# Fitting an antibody to a bacterial helix-turn-helix protein

A lysine sits in a short loop of this bacterial helix-turn-helix protein, between helices that carry both charged and nonpolar side chains. The binder, an antibody Fv, is modelled against this loop and its surroundings. All structures and effects on binding described here are computed predictions, not laboratory measurements.

Target sequence: MSQTGLGVALKTLRERRTLSLREIGQLSSVDHAYVHRLESGEKANPSPDLIEKLLRVLKPIERDAALVMWLVDHAEADSRLVEFVLNEPSITIDIFSAAAGVRHRGNARPDPATLIARIKRAFEDEDEDEDEDEDEDEDEDD

Starting design: VH: QITLKESGPTLVKPTQTLTLTCTFSGFSLSTGLVDVSWIRQPPGKALEWLALIRREDKKENNPSLKSRLTVTKDTSKNQVVLTMTNMDPVDTATYYCARSGYNYAKDYWGQGTLVTVSS VL: DIQMTQSPSSLSTSVGDRVTITCRASQGISDNLAWYQQKPGKAPKLLIYEASNLQSGVASRFSGSGSGTDFTFTISSLQPEDVATYFCQQRKDPPTTFGQGTKLEIK

This is the structural model for those sequences.
């Protein structure tokens, strides 16, 4: 059974709250069978409004909420990457979305940690925070 | 660095309409997953929640004031606007905008703007 | 509407003392309660969310407890910079009402 990135995210957040499918269904006023189908990957493309109902119950941090809403529109996102990022709260949504947008040739997909490290290095190079900078006045940029 | 700033008139006459604008910096209302609220505080008194607008454009107004309040969002300007009709001297207060996420772990408030209503 | 009753309305105590402030909700709000500090002329600053969770960057002497209808805010050892008014807010349902506040002063 092919679990989607959104399904992984919803299940992970629900389990962190120690909520059953019936409990989240009752609290959110969303049919728990529908939540189950979202988590399993049997359903895709839920309305943003339905996802908002779930998020109000799940109460995720802002990064995780952004990740879930982004996944609504990106059904093809790699669920392994999503699972990795959910366990690494220091990874920003910008780094996640950049990593999720990387195309891979064939089945040669790097593991999530390697991909994230590559993306972080690319963002750091753009910030020009190297000692070899031509600018002699090295103020730290973000 | 996320900041909020309230702007608008500081003096309003009774019966006039107040329009206040909350401008966000360091954060985009179009992509952010937050509720934006308006809260007021009369001098020396308790905070009173007025209204909110959610990311999905759902709105809630304080029932005691709901016919007087309109809240709108302009994502292109990164602004939330409060309109309050039929102002009265009892509405003299500092008006704040605030944003919060789903888990409320990060909560940002503007510095507030004092609005005085007097004839 | 959910009413929040806060007590005491004012409190004067000494540096180093333990401070306790309570809030009672008119109906169950689970853990959907926040505590704020407000200094004169400033916006409220969030200290505690979800009844007991310390906001990032807030000193560990602040704590909160409770669930349902009865909530407690504690300063374990009062410091001079803690002179402020403290408010609770229920965040379960709009209107997300505030307590009337507790003005804290140093003797």
């Amino acid at each position: 059974m092919s679990q989607t990135g959104l399904g992984v995210a919803l299940k992970t957040l629900r389990e962190r709250r120690t909520l059953s499918l019936r409990e989240i269904g009752q609290l959110s006023s969303v049919d728990h069978a529908y939540v189950h189908r979202l988590e399993s990957g049997e359903k895709a493309n839920p309305s943003p409004d339905l996802i908002e109902k779930l998020l109000r119950v799940l109460k995720p941090i802002e990064r995780d909420a952004a990740l879930v809403m982004w996944l609504v529109d990106h059904a093809e996102a790699d669920s392994r990457l999503v699972e990795f990022v959910l366990n690494e709260p220091s990874i920003t949504i910008d780094i996640f979305s950049a990593a999720a947008g990387v195309r891979h040739r064939g089945n040669a997909r790097p593991d999530p940690a390697t991909l994230i490290a590559r993306i972080k290095r690319a963002f750091e190079d753009e910030d020009e925070d190297e000692d070899e900078d031509e600018d002699e006045d090295e103020d730290e940029d973000d | 660095q996320i900041t909020l700033k309230e702007s608008g008139p500081t003096l309003v006459k009774p019966t006039q309409t107040l329009t206040l604008t909350c401008t966000f910096s360091g954060f985009s209302l179009s992509t952010g997953l937050v509720d934006v609220s308006w809260i007021r505080q009369p001098p020396g008194k308790a905070l009173e929640w007025l209204a909110l607008i959610r990311r999905e454009d759902k709105k809630e107004n304080n029932p005691s004031l709901k016919s007087r309040l309109t809240v709108t969002k302009d994502t292109s300007k990164n602004q939330v606007v409060l309109t309050m009709t039929n102002m009265d001297p009892v509405d003299t207060a500092t008006y704040y905008c605030a944003r919060s996420g789903y888990n409320y772990a990060k909560d940002y408030w503007g510095q507030g703007t004092l609005v005085t209503v007097s004839s | 509407d959910i009413q929040m009753t806060q007590s005491p309305s004012s409190l004067s105590t000494s540096v180093g003392d333990r401070v306790t402030i309570t809030c009672r909700a008119s109906q169950g709000i689970s853990d959907n309660l926040a505590w704020y500090q407000q200094k004169p002329g400033k916006a409220p600053k969030l200290l505690i969310y979800e009844a007991s969770n310390l906001q990032s960057g807030v000193a560990s002497r602040f704590s909160g407890s409770g669930s349902g209808t009865d909530f407690t805010f504690t300063i374990s050892s009062l410091q001079p910079e803690d002179v402020a008014t403290y408010f609770c807010q229920q965040r379960k349902d709009p209107p997300t009402t505030f307590g009337q506040g507790t003005k804290l002063e140093i003797k």

The prefixes H: and L: mark the binder's heavy and light chains, and target residues have no prefix. Numbering runs sequentially along each chain. Each candidate is made from the running best, initially the starting design, and compared with it.

## H:Y102->P

In CDR-H3, H:Y102 hydrogen-bonds to E52 and lies against L55, R56, K59, P60 and A65. Can proline take its place?

The candidate is a far poorer predicted binder and cannot be placed reliably on the target. Proline lacks the aromatic ring and hydroxyl, and may also distort the loop.

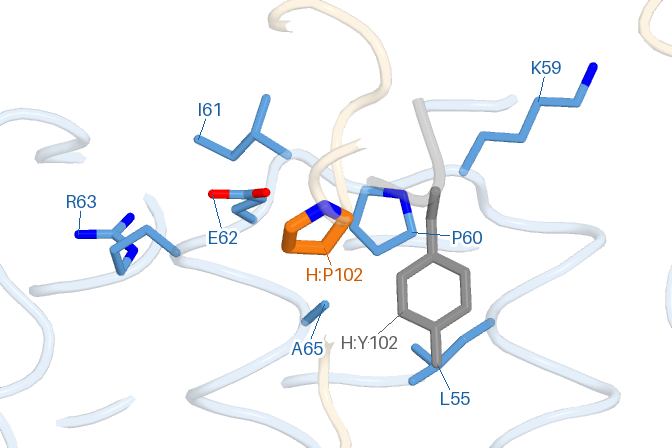
H:Y102->P is overlaid on the earlier pose, with the old side chain gray, the new one orange and target residues, including L55, K59 and P60, blue. Throughout, dashed lines are the polar contacts of just the one model drawn; the text goes by what most predictions agree on, which may be fewer bonds.

## H:L33->Y

H:L33 in CDR-H1 rests on A65, A66 and M69. How does tyrosine fare on this helical patch?

It gives a better predicted binder, which becomes the running best. Tyrosine meets the same residues, and its broad ring probably covers their nonpolar surface more fully.

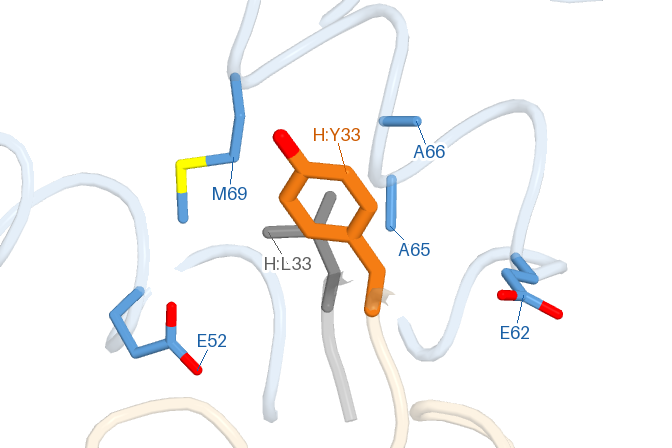
H:L33->Y is shown beside A65, A66 and M69.

## H:E56->D

H:E56 in CDR-H2 forms a salt bridge with R56 while touching the similarly charged E52. What happens when the acid is one carbon shorter?

The result is a much poorer predicted binder, with no dependable pose. Aspartate keeps the charge, so reach or geometry likely matters for pairing with R56.

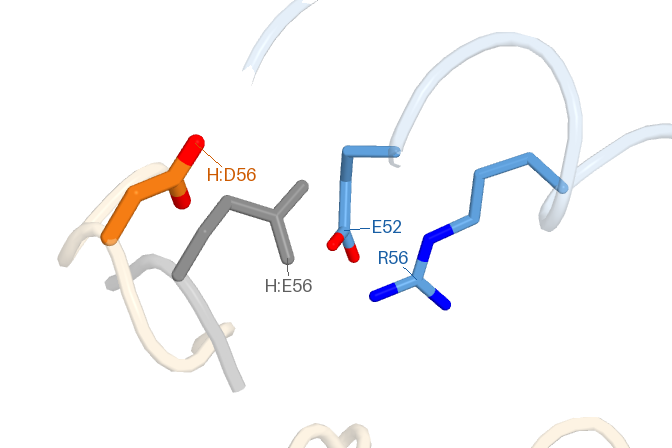
H:E56->D is overlaid on the earlier pose near E52 and R56.

## H:D35->R

H:D35 in CDR-H1 also makes a salt bridge with R56. What does reversing its charge do?

It yields a far poorer predicted binder whose placement is uncertain. A bulky positive side chain would be expected to repel R56 and crowd its surroundings.

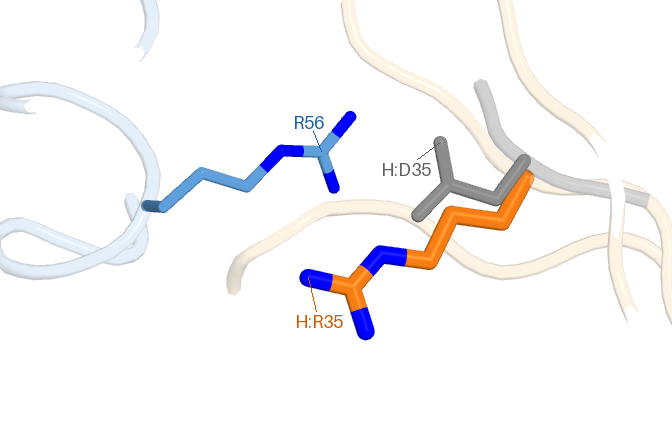
H:D35->R is superimposed on the earlier pose beside R56.

## L:R91->A

L:R91 in CDR-L3 has no consistent contact with the target. Does trimming it to alanine matter?

This candidate is a far better predicted binder, and the edit is kept. Alanine only grazes K59, but the backbone of L:K92 gains a hydrogen bond to that lysine, while L:N32 trades its own for simple contact. Removing bulk and positive charge plausibly lets K59 settle against the light chain.

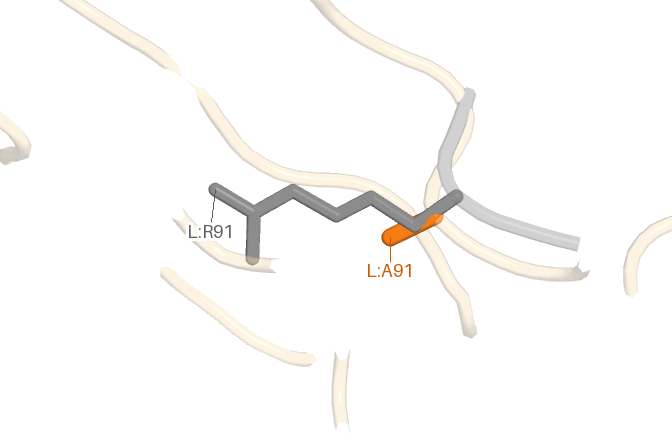
L:R91->A is shown with the old binder overlaid on the new pose and no target residue near enough to draw.

## H:Y102->D

The ring of H:Y102 still spans the surface from E52 to A65, including the positive R56 and K59. Would aspartate suit these neighbours?

A much poorer predicted binder results, without a trustworthy pose. Any attraction to those charges apparently cannot replace the ring, and E52 may repel the new acid.

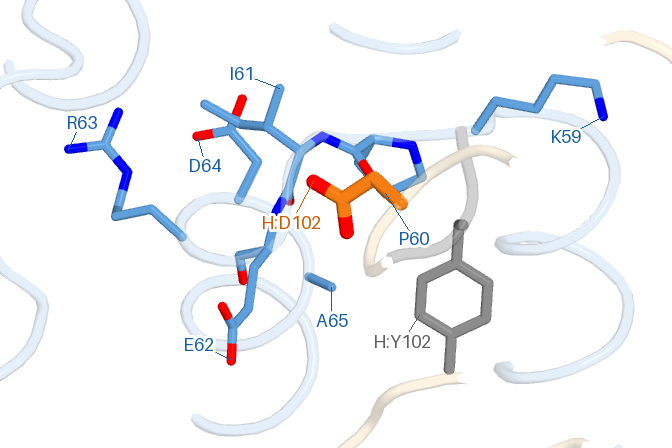
H:Y102->D is overlaid on the earlier pose near K59, P60, E62 and A65.

## H:N103->Y

In the running best, H:N103 of CDR-H3 leans against K59. What does an aromatic side chain bring here?

It makes the design a far poorer predicted binder. Tyrosine touches both K59 and I61, but K59 loses its hydrogen bond to L:K92 and returns to bonding with L:N32. The ring may be nudging the lysine out of a favourable position.

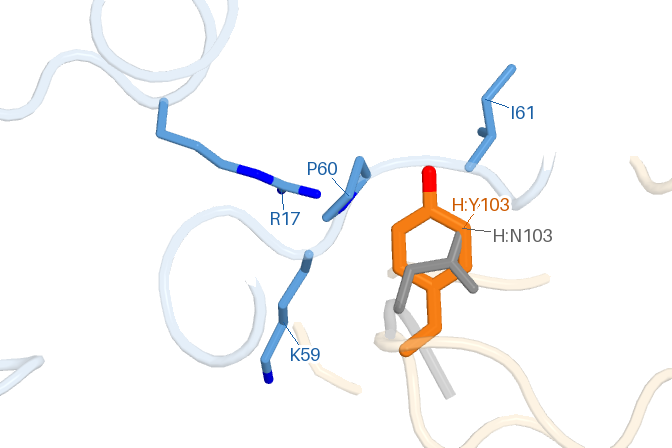
H:N103->Y appears with R17, K59, P60 and I61.

## H:V34->Y

H:V34 in CDR-H1 only brushes E62. What follows if it grows into tyrosine?

The candidate is a far poorer predicted binder. Tyrosine contacts E62 and hydrogen-bonds to it, yet the salt bridge between H:D35 and R56 disappears. Accommodating the ring seems to cost more than the new bond provides.

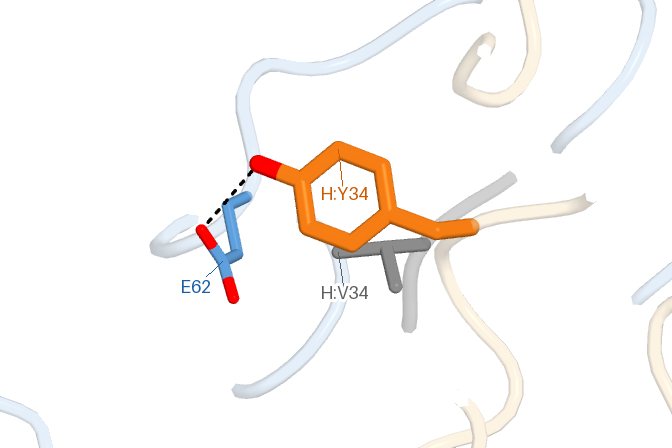
H:V34->Y is shown next to E62.

## L:N53->R

L:N53 in CDR-L2 makes no lasting contact with the target. How does the longer, positive arginine compare?

With it the design is a better predicted binder and becomes the running best. The arginine lies against R16 despite their like charges. Elsewhere, H:N103 gains contact with P60 and I61, plus a backbone hydrogen bond with P60. Arginines can stack, but the benefit may instead come from this closer seating of CDR-H3.

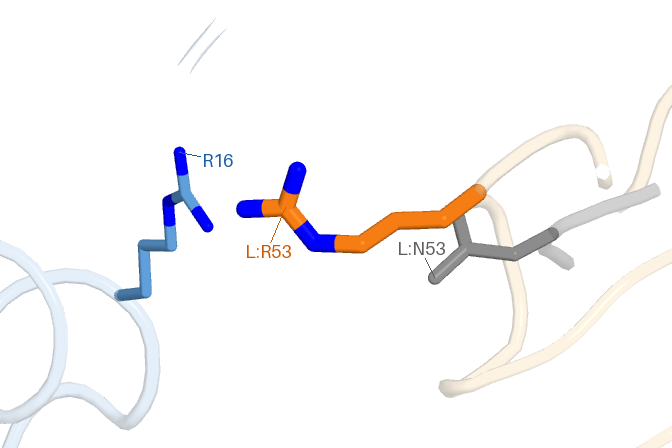
L:N53->R is shown beside R16.

## H:Y102->V

Alongside its side-chain contacts from E52 to A65, H:Y102 now shares a backbone hydrogen bond with P60. Is a compact hydrophobic residue enough here?

Valine leaves a much poorer predicted binder. It reaches only L55 and K59, the pose shifts, and the salt bridges from H:R55 to E52 and from H:E56 to R56 are lost. This suggests that tyrosine helps position the wider interface.

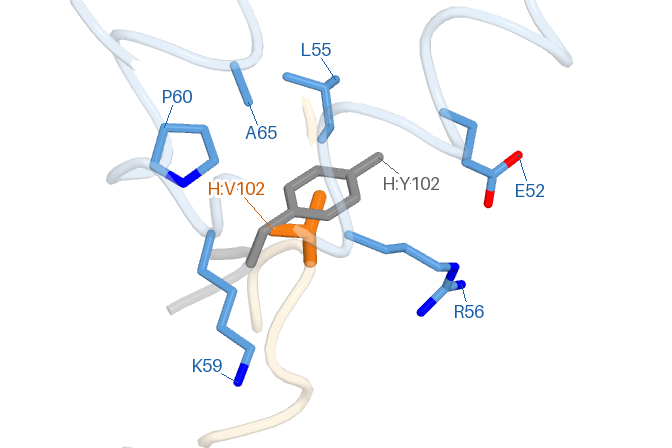
H:Y102->V appears among E52, L55, R56, K59, P60 and A65.

## H:G101->K

H:G101 in CDR-H3 lightly touches P60, I61 and E62. How does a lysine fare so near that glutamate?

The design becomes a far poorer predicted binder, and no reliable pose emerges. There is probably too little room for a long side chain, or the loop needs glycine's backbone freedom.

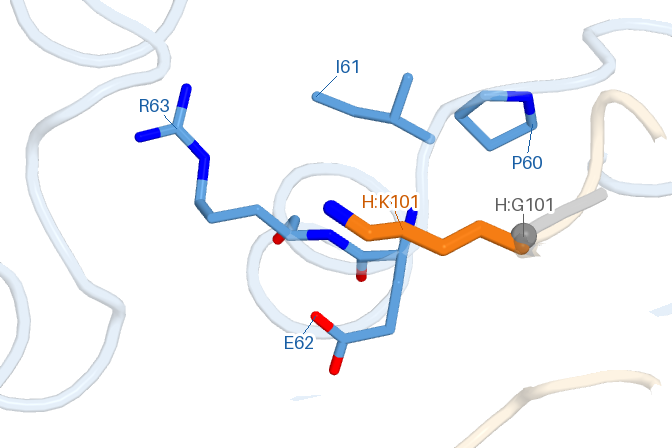
H:G101->K is overlaid on the earlier pose beside P60, I61, E62 and R63.

## L:R53->A

L:R53 rests against R16, putting positive charges close together. What if alanine replaces it?

This is a poorer predicted binder. Alanine has no stable target contact, H:N103 no longer rests on P60, and L:S56 loses a hydrogen bond to the backbone of S90. The arginine's contact appears to outweigh any repulsion.

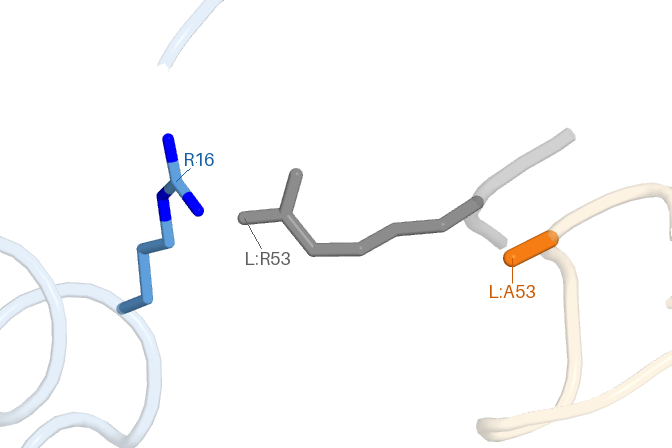
L:R53->A is shown with R16.

## L:A91->V

L:A91 sits just within reach of K59. Does the slightly larger valine change anything?

It produces a poorer predicted binder. Valine makes no persistent contact, and both H:Y102 and H:N103 lose their backbone hydrogen bonds with P60. Since valine is uncharged, size or branching likely matters here in its own right.

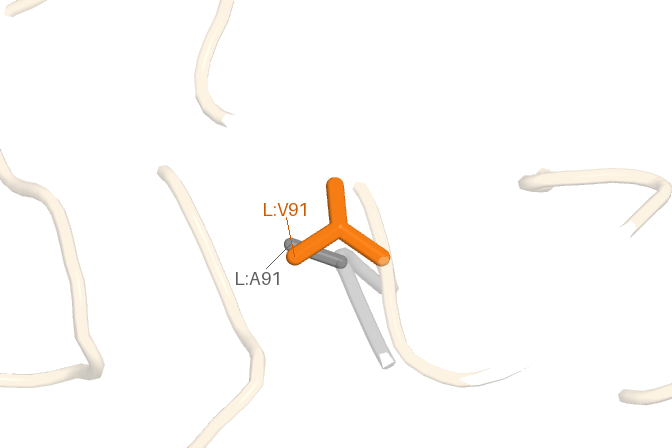
L:A91->V is shown with the old binder superimposed on the new pose and no target residue within drawing range.

## H:N103->F

H:N103 now touches K59, P60 and I61, and its backbone hydrogen-bonds to that of P60. Does phenylalanine suit this partly nonpolar stretch?

The candidate is a much poorer predicted binder. The ring meets R17, K59 and I61, but the backbone bonds from this position and H:Y102 to P60 vanish. As with tyrosine, bulk seems to disturb the fit around the target loop.

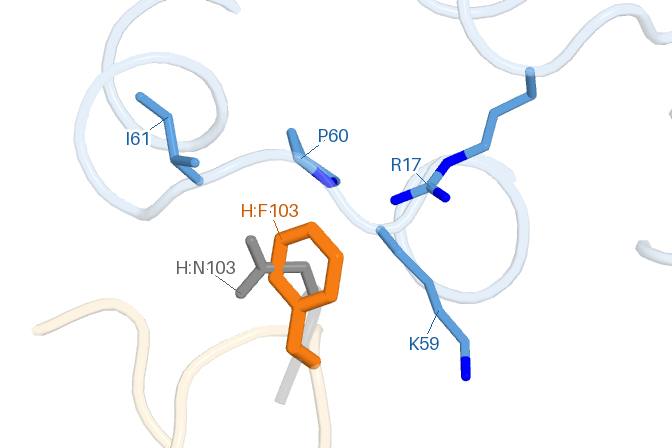
H:N103->F appears with R17, K59, P60 and I61.

## H:R99->S

H:R99 in CDR-H3 lies against E62 and forms a salt bridge with it. What happens with serine instead?

It is about as good a predicted binder, and the running best stays unchanged. Serine makes no regular target contact, and H:N103 and L:R53 lose some packing too. The contacts do not explain why this costs so little.

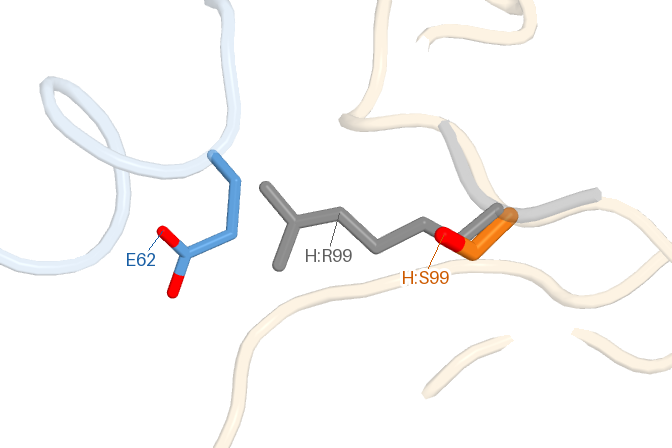
H:R99->S is shown near E62.

## What this target wants from a binder

The best design overall carries H:L33->Y/L:R91->A/L:N53->R. It is a far better predicted binder than the start, with a confidently modelled interface.

Final design: VH: QITLKESGPTLVKPTQTLTLTCTFSGFSLSTGYVDVSWIRQPPGKALEWLALIRREDKKENNPSLKSRLTVTKDTSKNQVVLTMTNMDPVDTATYYCARSGYNYAKDYWGQGTLVTVSS VL: DIQMTQSPSSLSTSVGDRVTITCRASQGISDNLAWYQQKPGKAPKLLIYEASRLQSGVASRFSGSGSGTDFTFTISSLQPEDVATYFCQQAKDPPTTFGQGTKLEIK

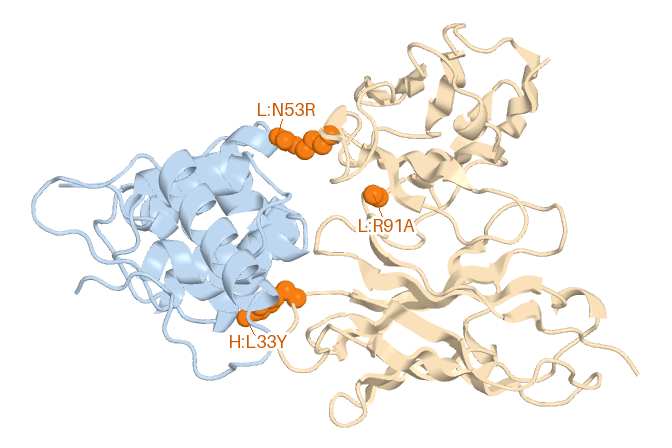
The whole final complex shows the target in pale blue, the binder in pale orange and side chains that differ from the start as orange spheres.

The predictions favour a CDR-H3 that fits closely against K59, P60 and I61, with glycine at H:101, tyrosine at H:102 and the compact asparagine at H:103. On the neighbouring helices, they favour aspartate at H:35 and glutamate at H:56 paired with R56, and tyrosine at H:33 over A65, A66 and M69. In the light chain, they prefer a small residue at L:91 near K59 and arginine at L:53 against R16. The salt bridge from H:R99 to E62 appears dispensable.

They disfavour removing the ring at H:102, reversing the charge at H:35, shortening H:56, and adding bulk at H:34, H:101, H:103 or L:91. An added contact is best judged by whether the modelled interactions around R56, K59 and P60 survive it.